# Nanobody design against the addiction module toxin RelE

Target, RelE from the Microgenomates group: MEKFKVFVKKSAVKSLRKFPKQIQNKVQQAILKHLTTRPHIADGKHIKKLTDGYRLRVGDYRIFYYIETKKVIVTAIERRTSTTY

Starting nanobody, numbered sequentially along the chain: EVQLVESGGGVVQPGRSLRLSCAASGFTFSNYNMHWVRQAPGKGLEWIGNIKADGGTNYNPSLKSLVTISRDDSTNTLYLQMNSLRAEDTAIYYCARGLRFIPDIIYEDDDPDYWGKGTLVTVSS

Structure prediction before any mutation:
Amino acid sequence: MEKFKVFVKKSAVKSLRKFPKQIQNKVQQAILKHLTTRPHIADGKHIKKLTDGYRLRVGDYRIFYYIETKKVIVTAIERRTSTTY
Amino acid sequence: EVQLVESGGGVVQPGRSLRLSCAASGFTFSNYNMHWVRQAPGKGLEWIGNIKADGGTNYNPSLKSLVTISRDDSTNTLYLQMNSLRAEDTAIYYCARGLRFIPDIIYEDDDPDYWGKGTLVTVSS
């Protein structure tokens, strides 16, 4: 079983702290569930391969990361923006 | 309801040692990183250090030789041991709760979200 260390960059931590507590817990559990075991497996539902990394979907939220050997680097966590018009 | 209650403050002579306690309730204390922060009269907040749920500690480099942070998960208590106290260590000392600890997830920064009321330490001859 592959095991990855997940490093959450300062900007992503700052974003995480701004979310409601329930969302913080949900995001942290999703990171544990998906990014410590199979961060590179893009299933089209949870994890999507991007040009310069990956995106993990958690409800209305997106976790952006890239992979270095046995490390996952989370660079941003964002709430899905709605289209305004 | 999350509560953090500091105790052990008071007046102490320079050069002496003091141990502060922080009683935690309303959350699963053993799952959280915990912090000590202080505020001297007329000054801003100064981070002292933290202790992770797994026992790992980090300290403010300017205070590292003077302080030790420990925790007792069986009593939900956080401790701050301070040695060789100086007049400049006079401050209100706060216990604060950090992020939930999850194995294999490392946060570059861990700002506290709940703070105690603080306990006053006065270092005076």

All structures and binding changes described here are computed predictions, not measurements.

## 1. R97Y/R100S/Y107V/D110E

R97Y/R100S/Y107V/D110E, all in the nanobody's CDR3 loop, is predicted to destabilize the complex severely. In the parent sequence, meaning the best design so far, Tyr107 rests against target Val8 and Val13 and hydrogen-bonds to target Gln28, while Asp110 forms a salt bridge with target Arg17. Valine has neither tyrosine's reach nor its hydroxyl, which may matter, but the candidate cannot be placed reliably and no single replacement can be blamed.

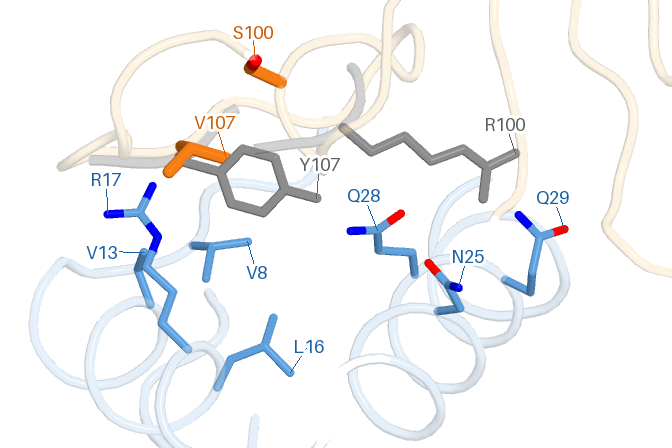
Y107V and R100S near target Val8, Val13 and Gln28, with old side chains in gray, new ones in orange and target residues in blue. Each close-up shows one of several predicted models, with close polar atoms joined by dashes; the text counts only contacts that most of the models share.

## 2. G98Y/I106W

G98Y/I106W scores below the parent sequence. Binder Ile106 lies against target Phe7 and makes backbone hydrogen bonds with Val6 and Val8 of the same target strand, while binder Gly98 only grazes target Arg17. Two large rings may crowd these sites, although the candidate's binding mode is too uncertain to show it.

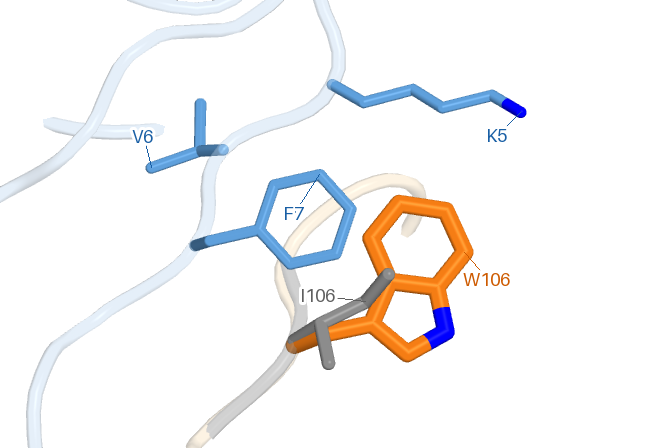
I106W beside target Lys5, Val6 and Phe7.

## 3. G98W/R100H

G98W/R100H is computed to be unfavorable. Neither original residue makes much contact: Gly98 brushes target Arg17, and Arg100 brushes target Asn25, Gln28 and Gln29. No dependable complex emerges for the candidate. Glycine permits backbone shapes that other residues resist, so a change in loop conformation is one possible cause.

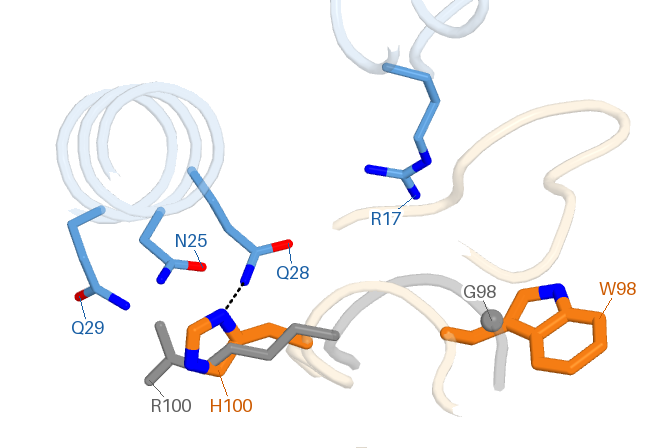
G98W and R100H with target Arg17, Asn25, Gln28 and Gln29.

## 4. I106Y/D109K

I106Y/D109K is predicted to boost binding and becomes the parent sequence. Binder Tyr106 keeps the backbone pairing and the contact with target Phe7, and adds both packing and a hydrogen bond with target Lys5. Binder Lys109 only skims target Lys10 and Val13, whereas Asp109 rested against that lysine. The backbone of binder Gly98 also gains a hydrogen bond to target Arg17.

Tyrosine seems the likelier contributor, since its ring can lie along a lysine's carbon chain while its hydroxyl bonds, but the two replacements are not tested separately.

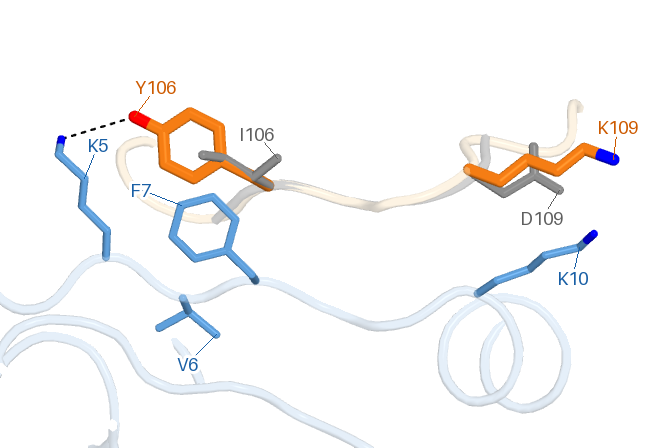
I106Y and D109K alongside target Lys5, Phe7 and Lys10.

## 5. I102T/Y107F

The predicted effect of I102T/Y107F is negative. Binder Phe107 still covers target Val8 and Val13, but without the hydroxyl it merely touches target Gln28. Binder Thr102 now hydrogen-bonds to that glutamine, where isoleucine packed, and stays against target Leu32. The new bond apparently does not make up for the lost tyrosine bond, the smaller nonpolar surface, or both.

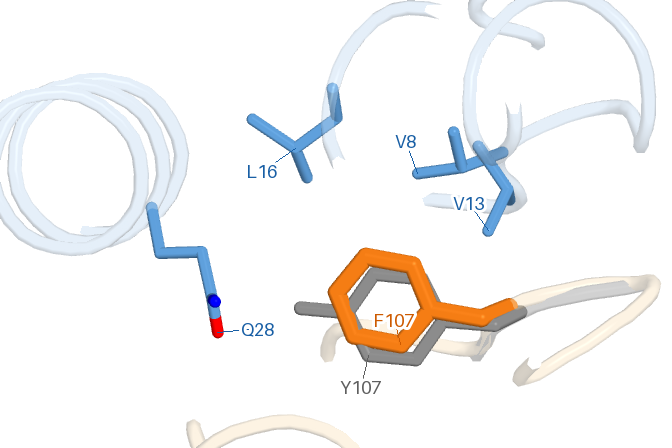
Y107F among target Val8, Val13, Leu16 and Gln28.

## 6. R100M/Y106I/K109D/D113A

R100M/Y106I/K109D/D113A scores far below the parent sequence. It reverses both replacements from candidate 4 and removes the charge with which binder Asp113 pairs with target Arg17 and Lys21. Either loss could be costly. Binder Arg100 bonds to target Gln28 through its backbone, which methionine could in principle also do, but the new contacts cannot be assigned.

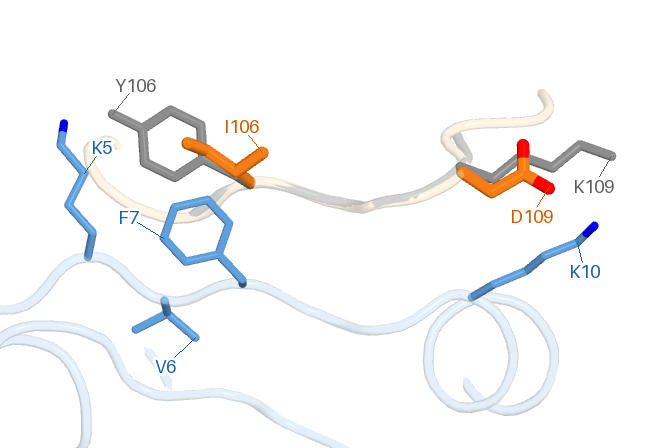
Y106I and K109D next to target Lys5, Phe7 and Lys10.

## 7. G98Y/D111Q

G98Y/D111Q is predicted to diminish binding sharply. In the parent sequence, Gly98 and Asp111 both hold target Arg17 through backbone hydrogen bonds. A bulky ring might distort that arrangement, and glutamine removes a negative charge near the arginine. Both ideas are tentative, as the candidate has no well-defined position on the target.

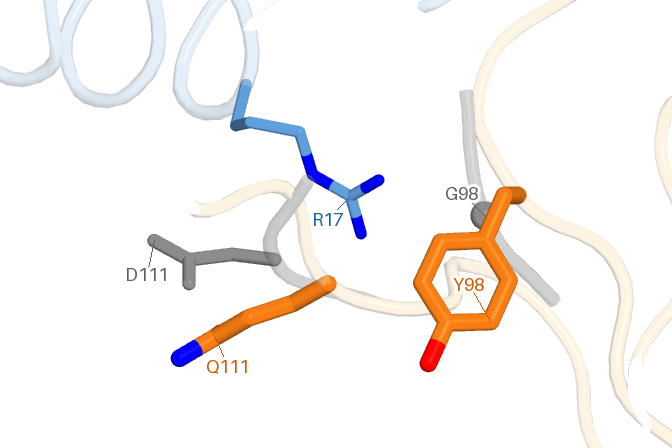
G98Y and D111Q around target Arg17.

## 8. I105V/D111E

I105V/D111E is computed to be favorable, and both replacements are carried forward. Binder Ile105 touched target Ile31 and Leu32, whereas the smaller valine sits against target Val6 and Ile31. Binder Glu111 preserves the negative charge and the backbone bond to target Arg17. Meanwhile, binder Glu108 loses a salt bridge with target Lys9. Valine may fit this nonpolar patch more comfortably, but the contacts do not clearly explain the gain.

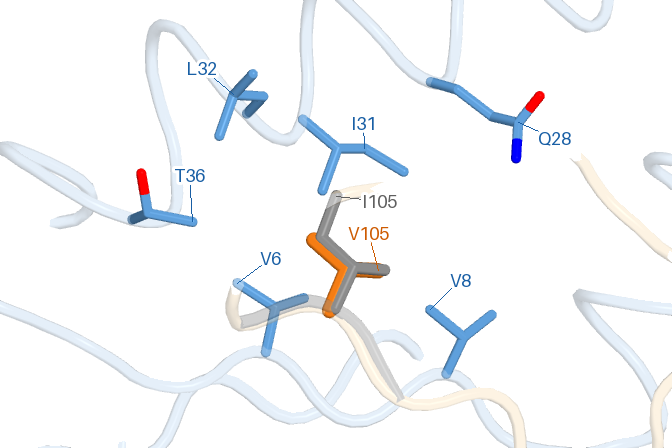
I105V with target Val6, Ile31 and Leu32.

## 9. D104N/D113E

D104N/D113E is predicted to destabilize the complex. Binder Asn104 retains the backbone bond to target Val6 but gives up aspartate's salt bridges with target Lys3 and Lys5. Binder Glu113 forms salt bridges with target Arg17 and Lys21, where Asp113 packed against both and bridged only to the arginine. The bond from binder Gly98 to target Arg17 also disappears. These losses may add up, though their separate weights are unknown.

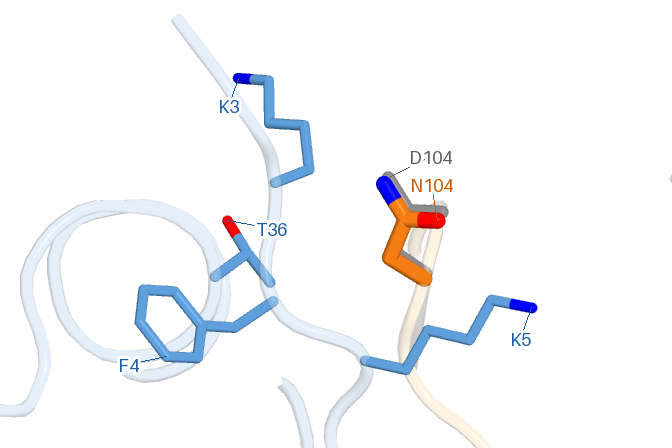
D104N near target Lys3, Phe4, Lys5 and Thr36.

## 10. G98I/I102N/E108Y/D110I

The predicted effect of G98I/I102N/E108Y/D110I is strongly negative. The binder loses two acids facing basic residues: Glu108, which lies against target Lys9 and Lys10, and Asp110, which pairs with target Arg17. It also loses the flexible Gly98 and the nonpolar Ile102 beside target Leu32. Poorer matching of charge and shape is plausible, but there is no trustworthy structure to confirm it.

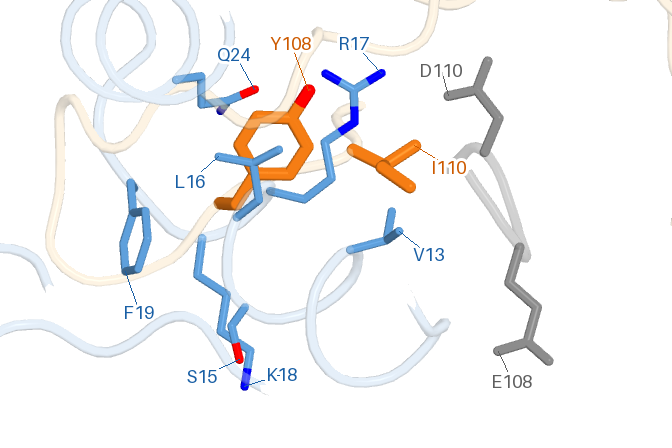
E108Y and D110I, with the candidate overlaid on the parent sequence's pose, shown with target Val13, Leu16, Arg17 and Lys18.

## 11. R97E/L99D/I102W/D110S

R97E/L99D/I102W/D110S is computed to be highly unfavorable. In the parent sequence, Leu99 leans on target Arg17, Asp110 pairs with its charge, and Ile102 fits against target Gln28 and Leu32. The candidate alters all three, and its placement is unresolved. Its two new acids do not rescue it, suggesting that extra negative charge cannot stand in for specific contacts.

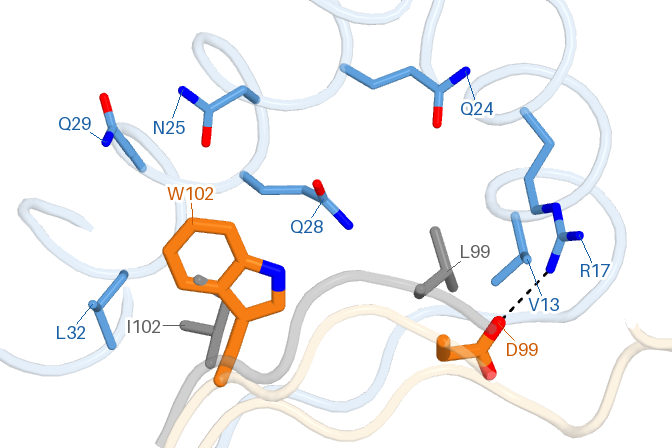
L99D and I102W with target Arg17, Gln28 and Leu32.

## 12. L99I/K109G

L99I/K109G scores about level with the parent sequence, which is retained. Binder Ile99 lies against target Arg17 as leucine did, while Gly109 loses the contact that Lys109 made with target Lys10. Unless the two effects cancel, position 99 accepts a similar aliphatic residue and the side chain at 109 contributes little.

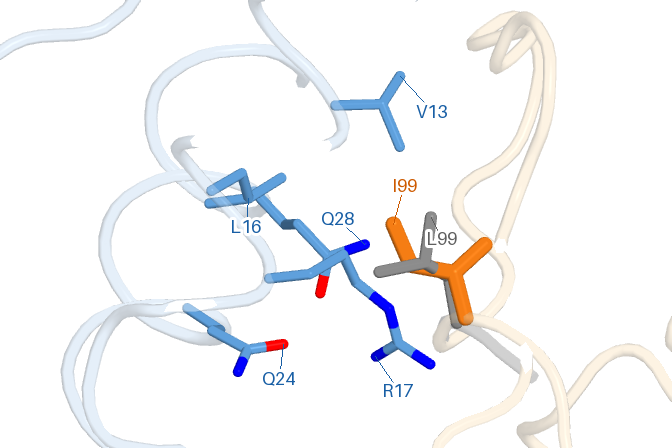
L99I beside target Leu16, Arg17 and Gln24.

## 13. G98L/L99S

G98L/L99S is predicted to diminish binding greatly. Binder Leu98 loses glycine's backbone bond to target Arg17, and Ser99 trades packing against that arginine for a hydrogen bond. The disturbance spreads along the binder: Glu111 loses its bond to the arginine, Asp113 stops packing against it, and Arg100 releases target Gln28.

Binder Glu108 regains its salt bridge with target Lys9 and binder Asp110 reaches target Val13, but these gains seem too small to offset the weakened network around the arginine.

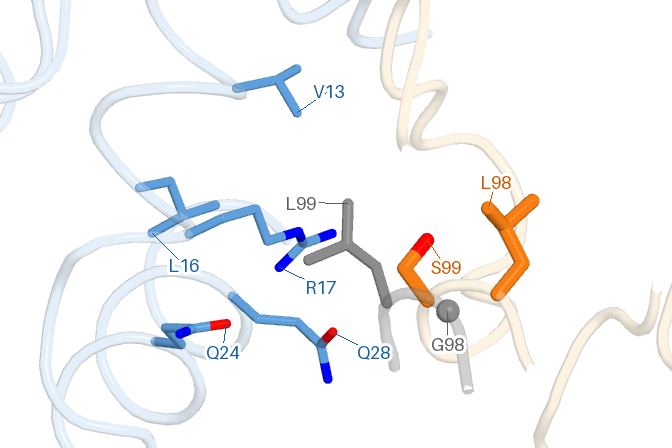
G98L and L99S near target Val13, Arg17 and Gln28.

## 14. D104T/E108A/D113M/Y114L

D104T/E108A/D113M/Y114L scores far below the parent sequence. Three binder acids disappear together: Asp104 by target Lys3 and Lys5, Glu108 by target Lys9 and Lys10, and Asp113 by target Arg17 and Lys21. Binder Tyr114 had only a glancing contact with the last of these. The modelled arrangement is unreliable, but reduced attraction to this basic surface is a reasonable explanation.

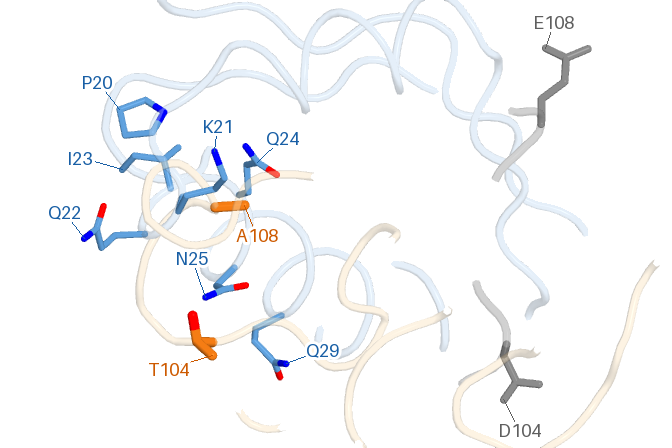
D104T and E108A, with the candidate overlaid on the parent sequence's pose, shown with target Lys21, Gln22, Gln24 and Asn25.

## 15. Y32F/L99G/I102L/D113G

Y32F/L99G/I102L/D113G is predicted to destabilize the complex substantially. The two glycines strip away binder side chains that held target Arg17 and may also loosen the loop. Binder Leu102 changes the branching of a residue that met target Gln28 and Leu32, while Tyr32, in CDR1, scarcely reached target Asn25. The glycines are natural suspects, though no clear binding geometry is available to check.

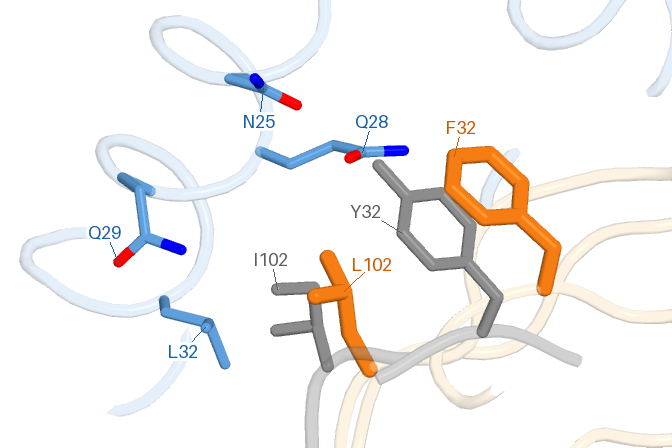
Y32F and I102L with target Asn25, Gln28, Gln29 and Leu32.

## 16. K52L/G56N/F101Y/D104N

The predicted effect of K52L/G56N/F101Y/D104N is positive, and this candidate becomes the parent sequence. Binder positions 52 and 56 in CDR2 and 101 in CDR3 make no lasting target contact before or after. Binder Asn104 again keeps its backbone bond to target Val6 while losing the salt bridges to target Lys3 and Lys5, and binder Glu108 recovers its salt bridge with target Lys9.

Direct contacts explain little here, so the benefit may come through loop shape or overall charge. D104N also appears in the unfavorable candidate 9, so it is tolerated in this setting without being shown to help.

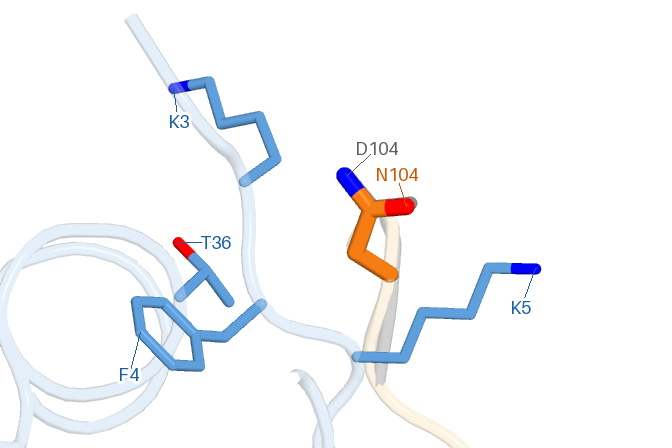
D104N beside target Lys3, Phe4, Lys5 and Thr36.

## 17. A53G/D113E

A53G/D113E is predicted to stabilize the complex and is kept. Binder position 53, in CDR2, has no persistent target contact as either residue. Binder Glu113, like the aspartate before it, rests against target Arg17 and forms salt bridges with target Arg17 and Lys21, while binder Gly98 loses its bond to the arginine.

These contacts do not account for the gain. Both replacements from candidate 9 are now present, a reminder that a pair that fares poorly in one sequence can belong to a better design in another.

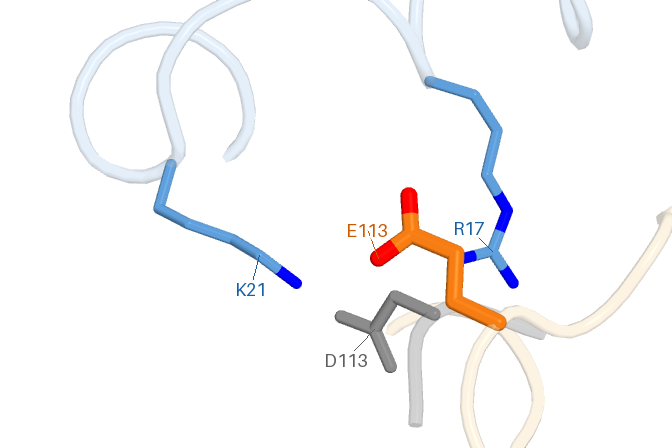
D113E with target Arg17 and Lys21.

## Best design

Candidate 17 is the best overall and scores far above the starting nanobody, with a confidently predicted interface. It carries K52L/A53G/G56N/F101Y/D104N/I105V/I106Y/D109K/D111E/D113E.

Final sequence: EVQLVESGGGVVQPGRSLRLSCAASGFTFSNYNMHWVRQAPGKGLEWIGNILGDGNTNYNPSLKSLVTISRDDSTNTLYLQMNSLRAEDTAIYYCARGLRYIPNVYYEKDEPEYWGKGTLVTVSS

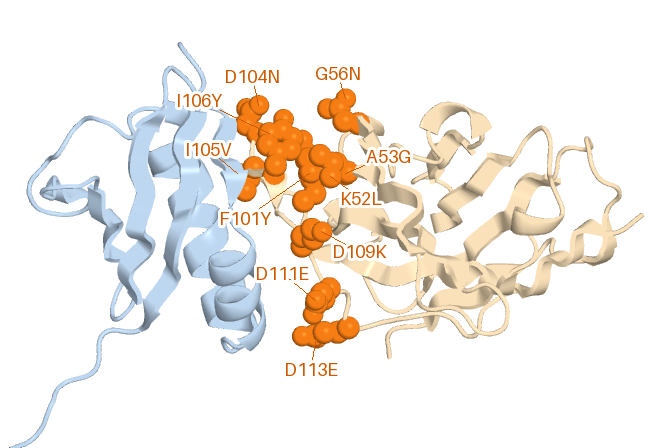
The whole final complex, with the target in pale blue, the binder in pale orange and side chains that differ from the start as orange spheres.

## What the predictions favor

The predictions favor a CDR3 that runs along the target's strand, with the backbones of binder residues 104, 106 and 108 bonding to target Val6 and Val8. Tyrosine suits position 106, against target Lys5 and Phe7, and position 107, where it covers target Val8 and Val13 and bonds to target Gln28. Aliphatic binder residues complete the packing: leucine or isoleucine at 99 against target Arg17, isoleucine at 102 against target Gln28 and Leu32, and valine at 105 against target Val6 and Ile31.

Acids are favored at binder position 108, facing target Lys9, and at 110 and 113, facing target Arg17, with 113 also reaching target Lys21. Aspartate or glutamate can serve at 111 and 113, depending on context, and charge appears dispensable at 104 and 109.

The predictions argue against enlarging binder Gly98, putting a polar residue or glycine at 99, replacing Arg100, Ile102 or Tyr107, and removing the acids at 108, 110 or 113. Each of these changes is seen only alongside others, so the recurring patterns are a safer guide than any single candidate.